The target is a peptidase C39-like protein from Tenacibaculum.

Target sequence: MKTTEFKAQPYLSKKCGQTCLAMITGKSIEEICKELGKEYYTNIVNDLQAYLEENGYKTLLSNGSFEVKNVPNNSIIRLEKLDESGHFIIKNEIGKIYDPNIGIVEKYMNDTKITHYLNFVKVQKKTTQ

Starting minibinder sequence: SLEEAVEAILKRASPQVRENIRKLLEAVRQGKVTPAVRHQIRYLYRQLFGEDGAKEFIERELQ

Computed backbone of the complex, before any changes:
């Protein structure tokens, strides 16, 4: 079975969004930062969604209040931290949680406040053209 | 204590993030508990142990 390779964000960095993009695309965290022009902060629409759509993915953004178990596979999830800043994690193609801070998490607590998820699917270009 | 909280986090962390968790533990042992370090520990503890764990973390922090 093929699964996405986990990547940890650098110590105390604010690069959780860039790390999620790196895991999804297979690029390095450094390369993602250069392409976004951002070293430590990402917006789920302007940075994460836009980057994925420019790089061969179709996306669907949902906002609200969700439980991790109900988020579709292949999604970036925005968690609200206590200071109201966001943290980004991935629910991968087989439903495992990749958190750039914690690692691969088998169980994610239902009391975690999710504000958004960004579902992504790699677009297959038609080869008949 | 914060040290005990980070030790608990380290036991549950995947191998790929253990070095970052060890840096947190070292910061706590040296008394270098900046707001960023404290917030990171609280986040990690809540994510691994849930809402009850978050309450437990607050109680440990007061000690």
């Amino acid at each position: 079975m093929k699964t996405t390779e986990f990547k940890a964000q650098p110590y105390l960095s604010k690069k959780c969004g860039q790390t999620c993009l790196a895991m999804i695309t297979g690029k390095s965290i450094e390369e993602i930062c250069k392409e976004l022009g951002k070293e430590y902060y990402t917006n789920i629409v302007n940075d994460l969604q836009a980057y994925l759509e420019e790089n061969g993915y179709k996306t669907l953004l949902s906002n609200g209040s969700f439980e991790v178990k109900n988020v579709p596979n292949n999604s970036i999830i925005r968690l609200e931290k206590l200071d109201e800043s966001g943290h980004f994690i991935i629910k991968n193609e087989i439903g495992k949680i990749y958190d750039p801070n914690i690692g691969i998490v088998e169980k994610y607590m239902n009391d975690t406040k999710i504000t958004h998820y960004l579902n992504f699917v790699k677009v297959q270009k038609k080869t008949t053209q | 204590s914060l040290e005990e909280a980070v030790e608990a986090i380290l036991k549950r962390a995947s191998p790929q993030v253990r070095e970052n968790i060890r840096k947190l533990l070292e910061a706590v042992r040296q008394g270098k508990v900046t707001p960023a370090v404290r917030h990171q520990i609280r986040y990690l503890y809540r994510q691994l142990f849930g809402e009850d764990g978050a309450k437990e973390f607050i109680e440990r922090e007061l000690q």

All structures and outcomes here are computed by a structural model, so they are plausible but unmeasured.

Trial 1 makes three swaps: N20Q, L24F and G50E. Binder Asn20 hydrogen-bonds to the backbone of target Gln9 and, like Leu24, rests against target Tyr11, while binder Gly50 grazes target Met109. If you make these swaps, predicted binding goes down. The variant cannot be placed reliably on the target. Disturbing the fit around Tyr11 is a possible cause, but no single swap can be blamed.

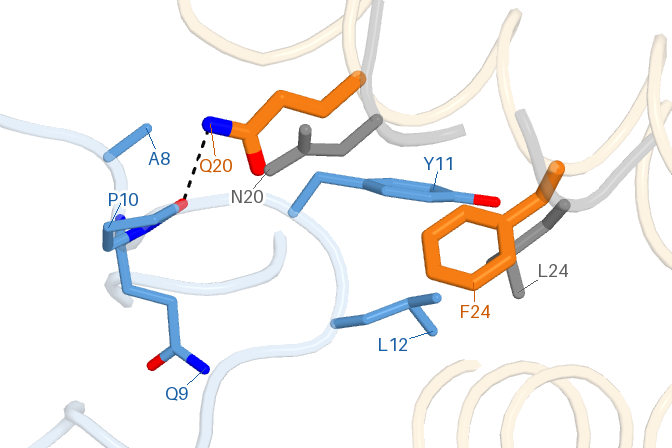
N20Q and L24F near target Gln9 and Tyr11, with old side chains gray, new ones orange and target residues blue. These views use one predicted model apiece and draw its polar contacts as dashes; the text follows the consensus of the predictions, so the two can differ.

Trial 2 combines S14K, L24A and Q40R. Binder Ser14 brushes the target strand from Ile102 to Ile104, Leu24 meets target Tyr11, and Gln40 touches target Leu12 and hydrogen-bonds to target Asn101. This variant is predicted to be a weaker binder than the running best, still the starting design. Its position on the target is uncertain, so there are no new contacts to explain the loss.

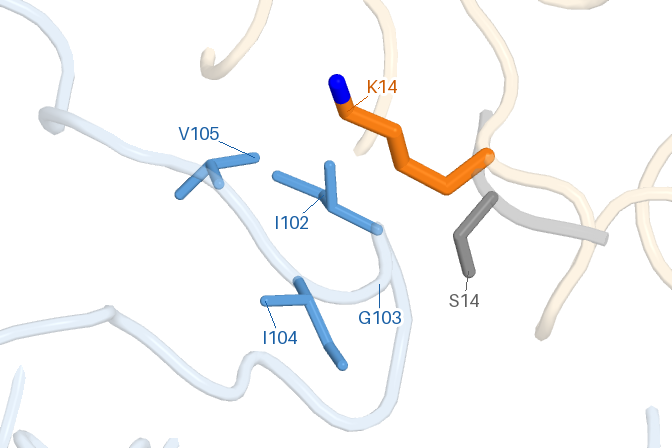
S14K beside target Ile102, Gly103 and Ile104.

Trial 3 is R42D, in binder helix 3, where Arg42 has no lasting contact with the target. Against the running best, the variant ties on predicted affinity. Asp42 only skims target Leu82, and contacts gained elsewhere bring no clear benefit. The position probably lies too far out for a charge reversal to matter. Tied swaps are not carried forward.

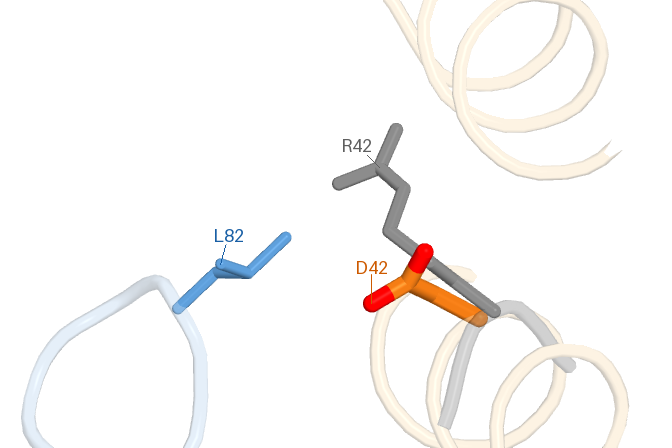
R42D with target Leu82.

Trial 4, L24G, removes the binder leucine that lies against target Tyr11. With L24G, modelled binding weakens, and no dependable bound arrangement emerges. Glycine offers no side chain to cover an aromatic ring, and its flexibility tends to destabilize helices. Either effect could matter here in helix 2.

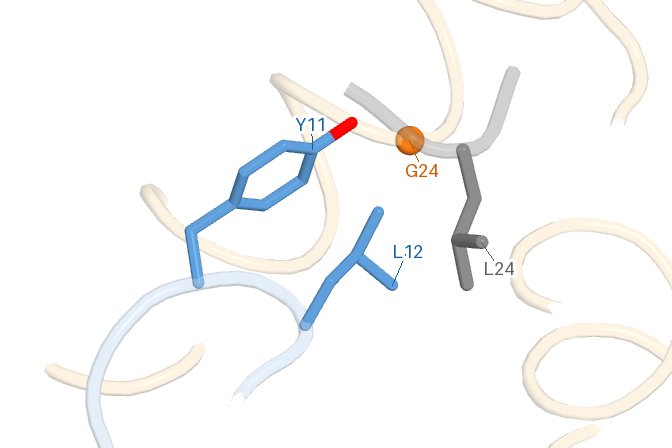
L24G with target Tyr11 and Leu12.

Trial 5 is R46I. Binder Arg46 makes glancing contact with target Leu82, Met109 and Asp111. If you make this swap, predicted binding stays put. Ile46 has no persistent partner on the target, which suggests that the arginine contributes little on balance and that a branched hydrophobic replacement adds nothing.

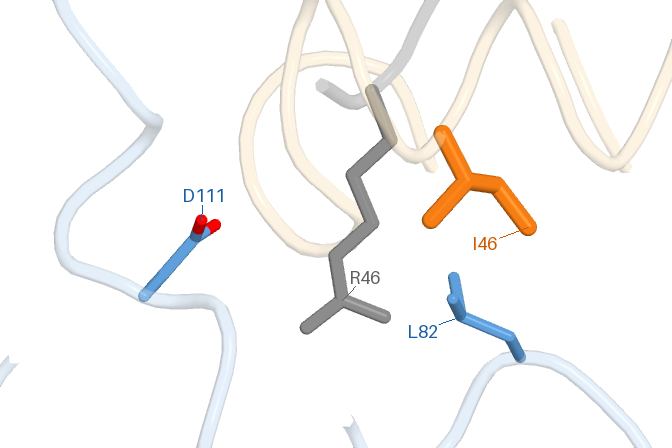
R46I with target Leu82 and Asp111.

Trial 6, L48S, changes a binder leucine that sits against target Ile102. The variant is no different from the running best in computed binding. Ser48 gives up the contact, apparently at little cost, perhaps because binder Val17, Leu44 and Gln47 also surround that isoleucine in the starting design. Leu48 stays.

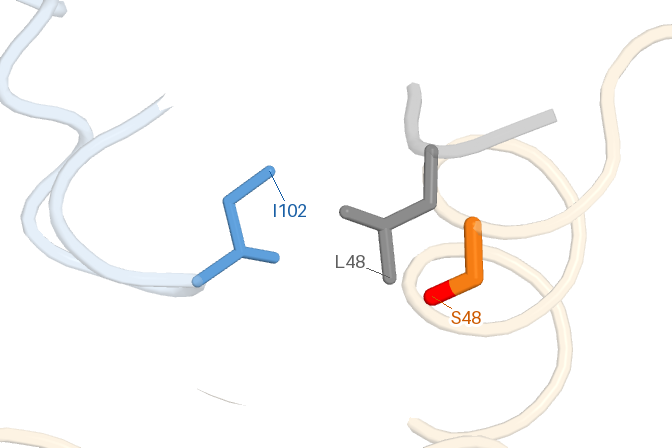
L48S with target Ile102.

Trial 7 is Q47Y. Binder Gln47 lies against target Ile102 and Tyr108. Against the running best, the variant wins on predicted affinity and takes its place. Tyr47 keeps those partners and also reaches target Val105. A broad aromatic ring probably covers this hydrophobic patch better than a polar amide can. Contacts shift elsewhere too: binder Lys23 gains a backbone hydrogen bond with target Tyr11, while binder Leu24 slips off that ring.

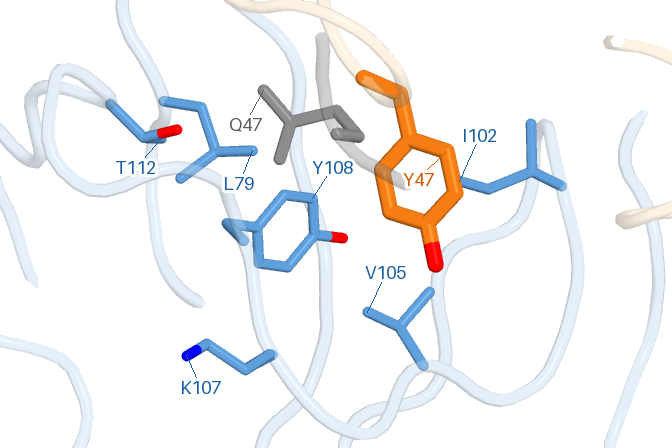
Q47Y among target Ile102, Val105 and Tyr108.

Trial 8 is E51P, at the start of binder helix 4. Glu51 touches target Leu82 and Asp111 and shares a backbone hydrogen bond with the latter, although both carry negative charge. With E51P, predicted binding weakens. Pro51 still touches Asp111, but the hydrogen bond and the Leu82 contact disappear. Binder Tyr43 also loses its hydrogen bond to target His87, while binder His39 gains one to target Asp83. In this design, the losses seem to outweigh any relief from charge repulsion.

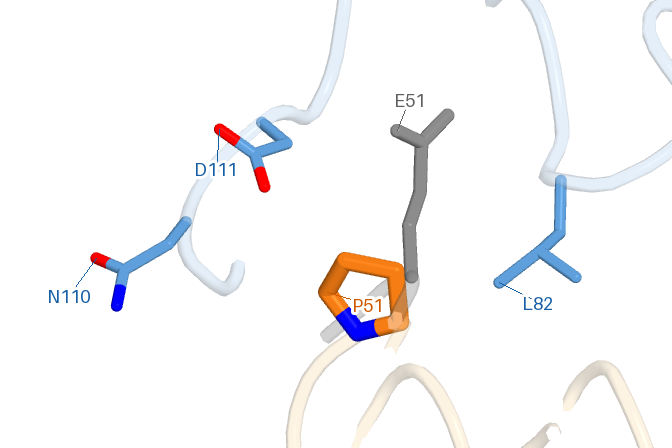
E51P with target Leu82, Asn110 and Asp111.

Trial 9 is R46Q. In the running best, binder Arg46 leans on target Leu82. If you make this swap, predicted binding goes up, and Gln46 is carried forward with Tyr47. The glutamine settles against target Met109 and hydrogen-bonds to the backbone of target Asn110, while binder Gln16 gains a bond to the backbone of target Ala8. Since isoleucine at position 46 only ties, the benefit likely comes from the amide's hydrogen bonding more than from removing a charge.

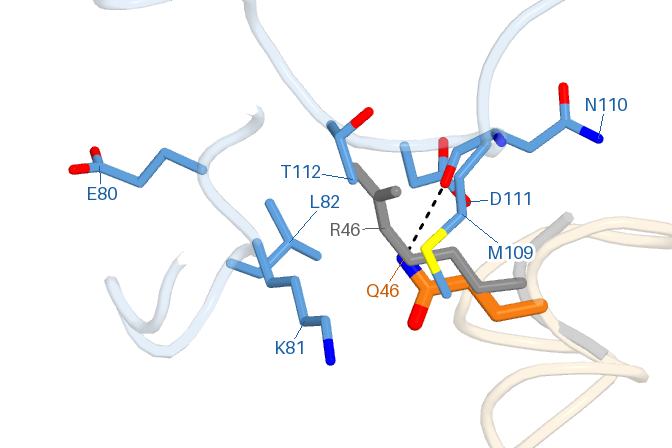
R46Q with target Leu82, Met109 and Asn110.

Trial 10 combines I9E, N20R and V37D. Binder Ile9 just reaches target Ile102, Asn20 engages the target's Gln9 backbone and Tyr11, and Val37 rests on target Leu12. The variant is predicted to be a far weaker binder than the running best, and it has no trustworthy placement. Charging two hydrophobic positions could be costly, as could replacing a compact hydrogen-bonding residue with a long arginine, but the trial cannot separate these effects.

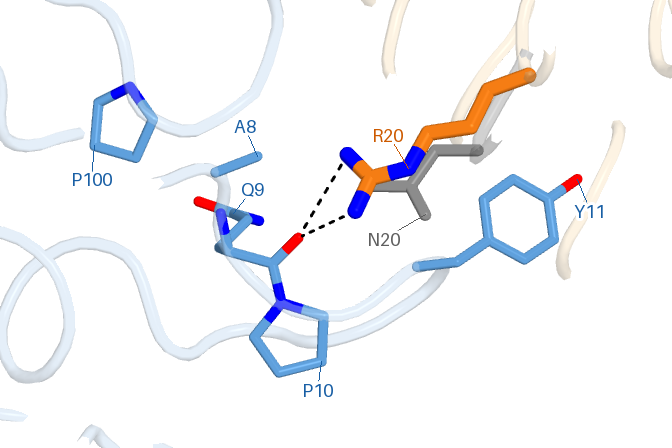
N20R near target Gln9, Pro10 and Tyr11.

Trial 11 is L44H. Binder Leu44 now makes only faint contact with target Ile102. Against the running best, the variant wins on modelled affinity, so His44 is kept. Its flat ring fits against Ile102, and binder Ser14 gains a hydrogen bond to that residue's backbone. Binder Gln16 meanwhile trades target Ala8 for Phe6 and Ile104. The likely gain is a closer seating along this target strand.

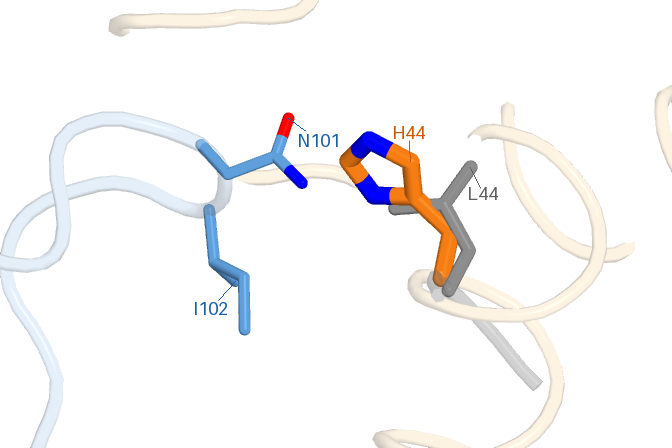
L44H with target Asn101 and Ile102.

Trial 12 makes Q16T, V17P and L24Y. Binder Gln16 touches target Phe6 and Ile104, Val17 touches target Phe6 and Ile102, and Leu24 is again against target Tyr11. With these swaps, predicted binding weakens sharply. The complex is too uncertain to read contacts from. Proline may distort the binder loop, or tyrosine may crowd Tyr11, but neither idea is tested alone.

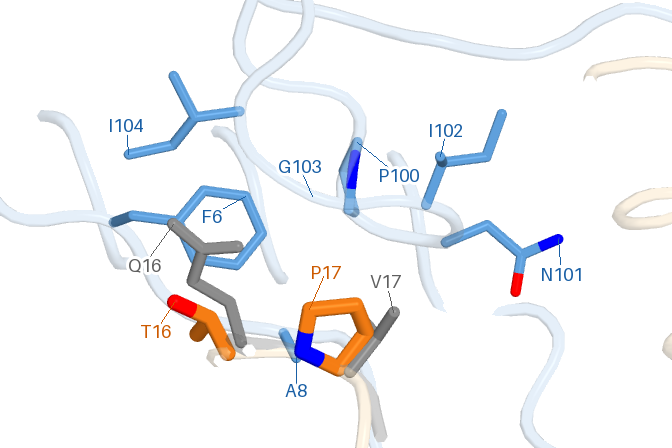
V17P and Q16T near target Phe6, Ile102 and Ile104.

Trial 13 is Q46K. Binder Gln46 lies on target Met109 and hydrogen-bonds with target Asn110. If you make this swap, predicted binding goes down steeply. Lys46 forms a salt bridge with target Asp111, but the glutamine's contacts vanish, as does a hydrogen bond from binder Tyr47 to the backbone of target Lys107. An amide can both donate and accept hydrogen bonds, whereas lysine's side chain only donates, and the charge pair seems a poor substitute.

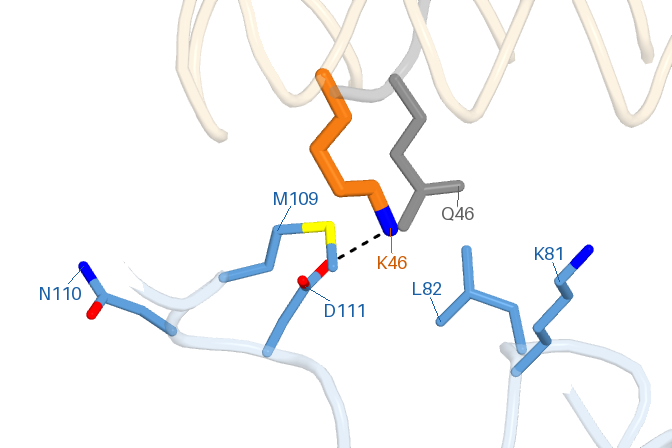
Q46K with target Met109, Asn110 and Asp111.

Trial 14 is S14Q. Binder Ser14 hydrogen-bonds to the backbone of target Ile102. The variant is about level with the running best in predicted binding, so it is set aside. The longer Gln14 lies along target Gly103 and Ile104 and bonds to the Ile104 backbone, while binder Gln16 loses touch with Ile104. This looks like an even exchange between ways of holding the same strand.

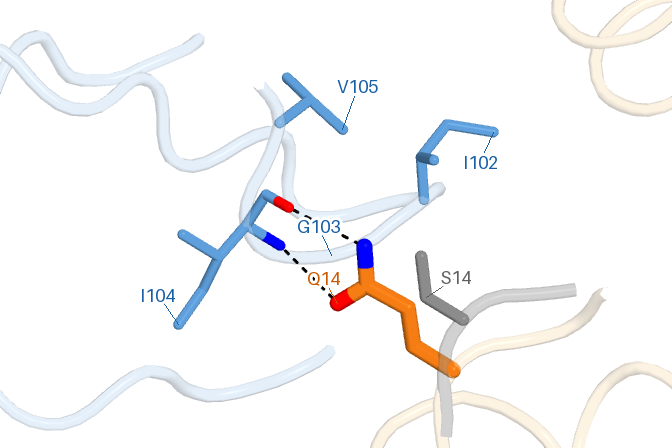
S14Q beside target Ile102, Gly103 and Ile104.

Trial 15 combines A27L, V37A and H44F. Binder Ala27 grazes target Tyr11, Val37 meets target Leu12, and His44 meets target Ile102. Against the running best, the variant loses heavily on predicted affinity. No convincing complex forms, leaving the cause open. Added bulk at positions 27 and 44 could crowd the interface, while alanine at 37 could leave a gap.

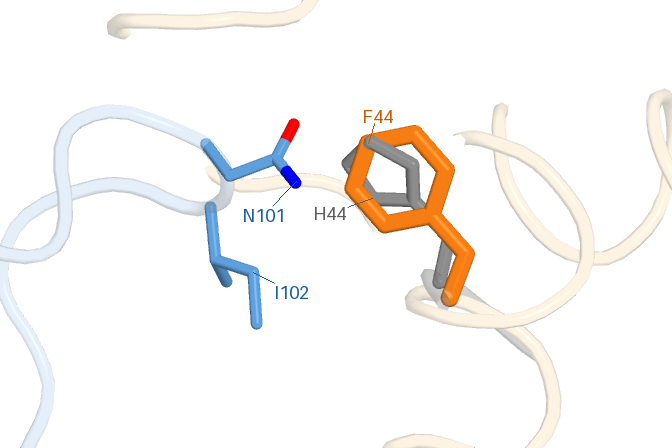
H44F with target Asn101 and Ile102.

Trial 16 combines S14Q, H39S and E51P. Binder Ser14 bonds to the backbone of target Ile102, while binder His39 and Glu51 have no stable target contact in the running best. With these swaps, predicted binding improves, and all three are carried forward. Gln14 touches target Gly103 and bonds to the Ile104 backbone, Ser39 remains without a partner, and Pro51 nestles against target Asn110 and Asp111. Binder Gln46 adds a bond to the Asn110 backbone, and binder Tyr43 closes onto target Asp99. Unlike in trial 8, Glu51 has no contacts to lose, which may be why proline is now acceptable. Still, the credit belongs to the combination.

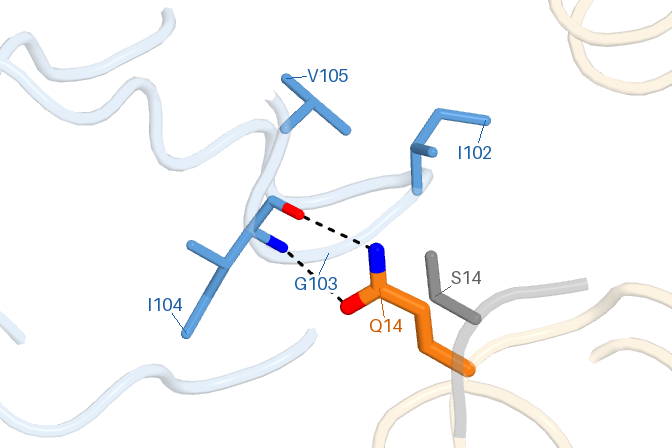
S14Q along the target strand from Ile102 to Val105.

Trial 17 is R60P, in binder helix 4, where Arg60 makes no regular contact with the target. If you make this swap, predicted binding goes down. Pro60 does not engage the target either, but binder Pro51 loses its contact with target Asn110. Proline within a helix interrupts backbone hydrogen bonding, so the harm is probably passed along through the binder's own structure.

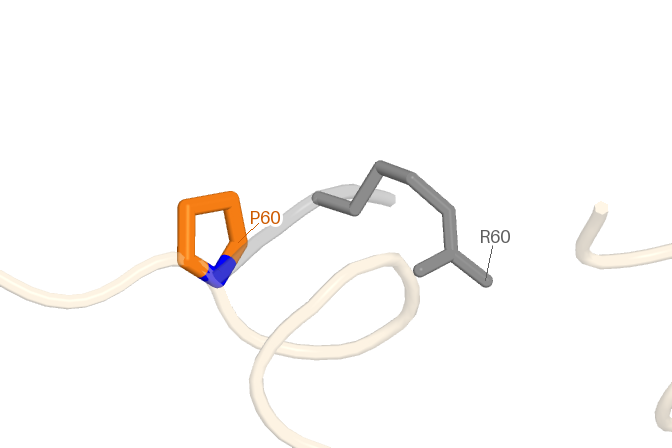
R60P, with the old binder laid onto the new pose and no target residue close enough to draw.

The overall best is the design from trial 16. It carries S14Q, H39S, L44H, R46Q, Q47Y and E51P, and it is predicted to bind far better than the start, through a confidently modelled interface.

Final sequence: SLEEAVEAILKRAQPQVRENIRKLLEAVRQGKVTPAVRSQIRYHYQYLFGPDGAKEFIERELQ

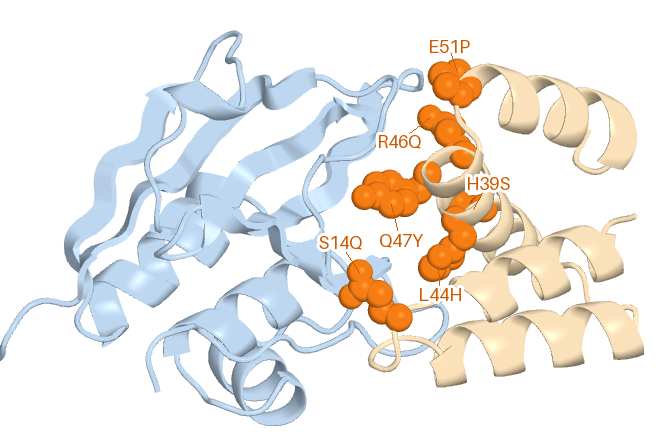
The final complex, with the target pale blue, the binder pale orange and the side chains that differ from the start as orange spheres.

The predictions favor a binder whose helix 3 surrounds target Ile102 with rings and hydrogen-bonds to the nearby backbone. Tyrosine at binder position 47 covers target Ile102, Val105 and Met109, histidine at 44 fits against Ile102, and glutamine at 46 supplies a neutral amide for target Asn110. Binder Tyr43 reaches widely, including to target His87 and Asp99, and Gln40 bonds to target Asn101, although neither is tested alone.

Across the rest of the interface, the predictions favor keeping binder Asn20 at the target's Gln9 backbone and hydrophobic side chains at binder positions 17, 24 and 37, facing target Phe6, Tyr11 and Leu12 respectively. Of these, only Leu24 is supported by a single swap. Glutamine at 14 and proline at 51 are favored only in combination, together with serine at 39. The predictions argue against glycine at 24, lysine at 46 despite its salt bridge, proline late in helix 4, and grouped swaps that disturb the side chains facing target Tyr11 and Leu12.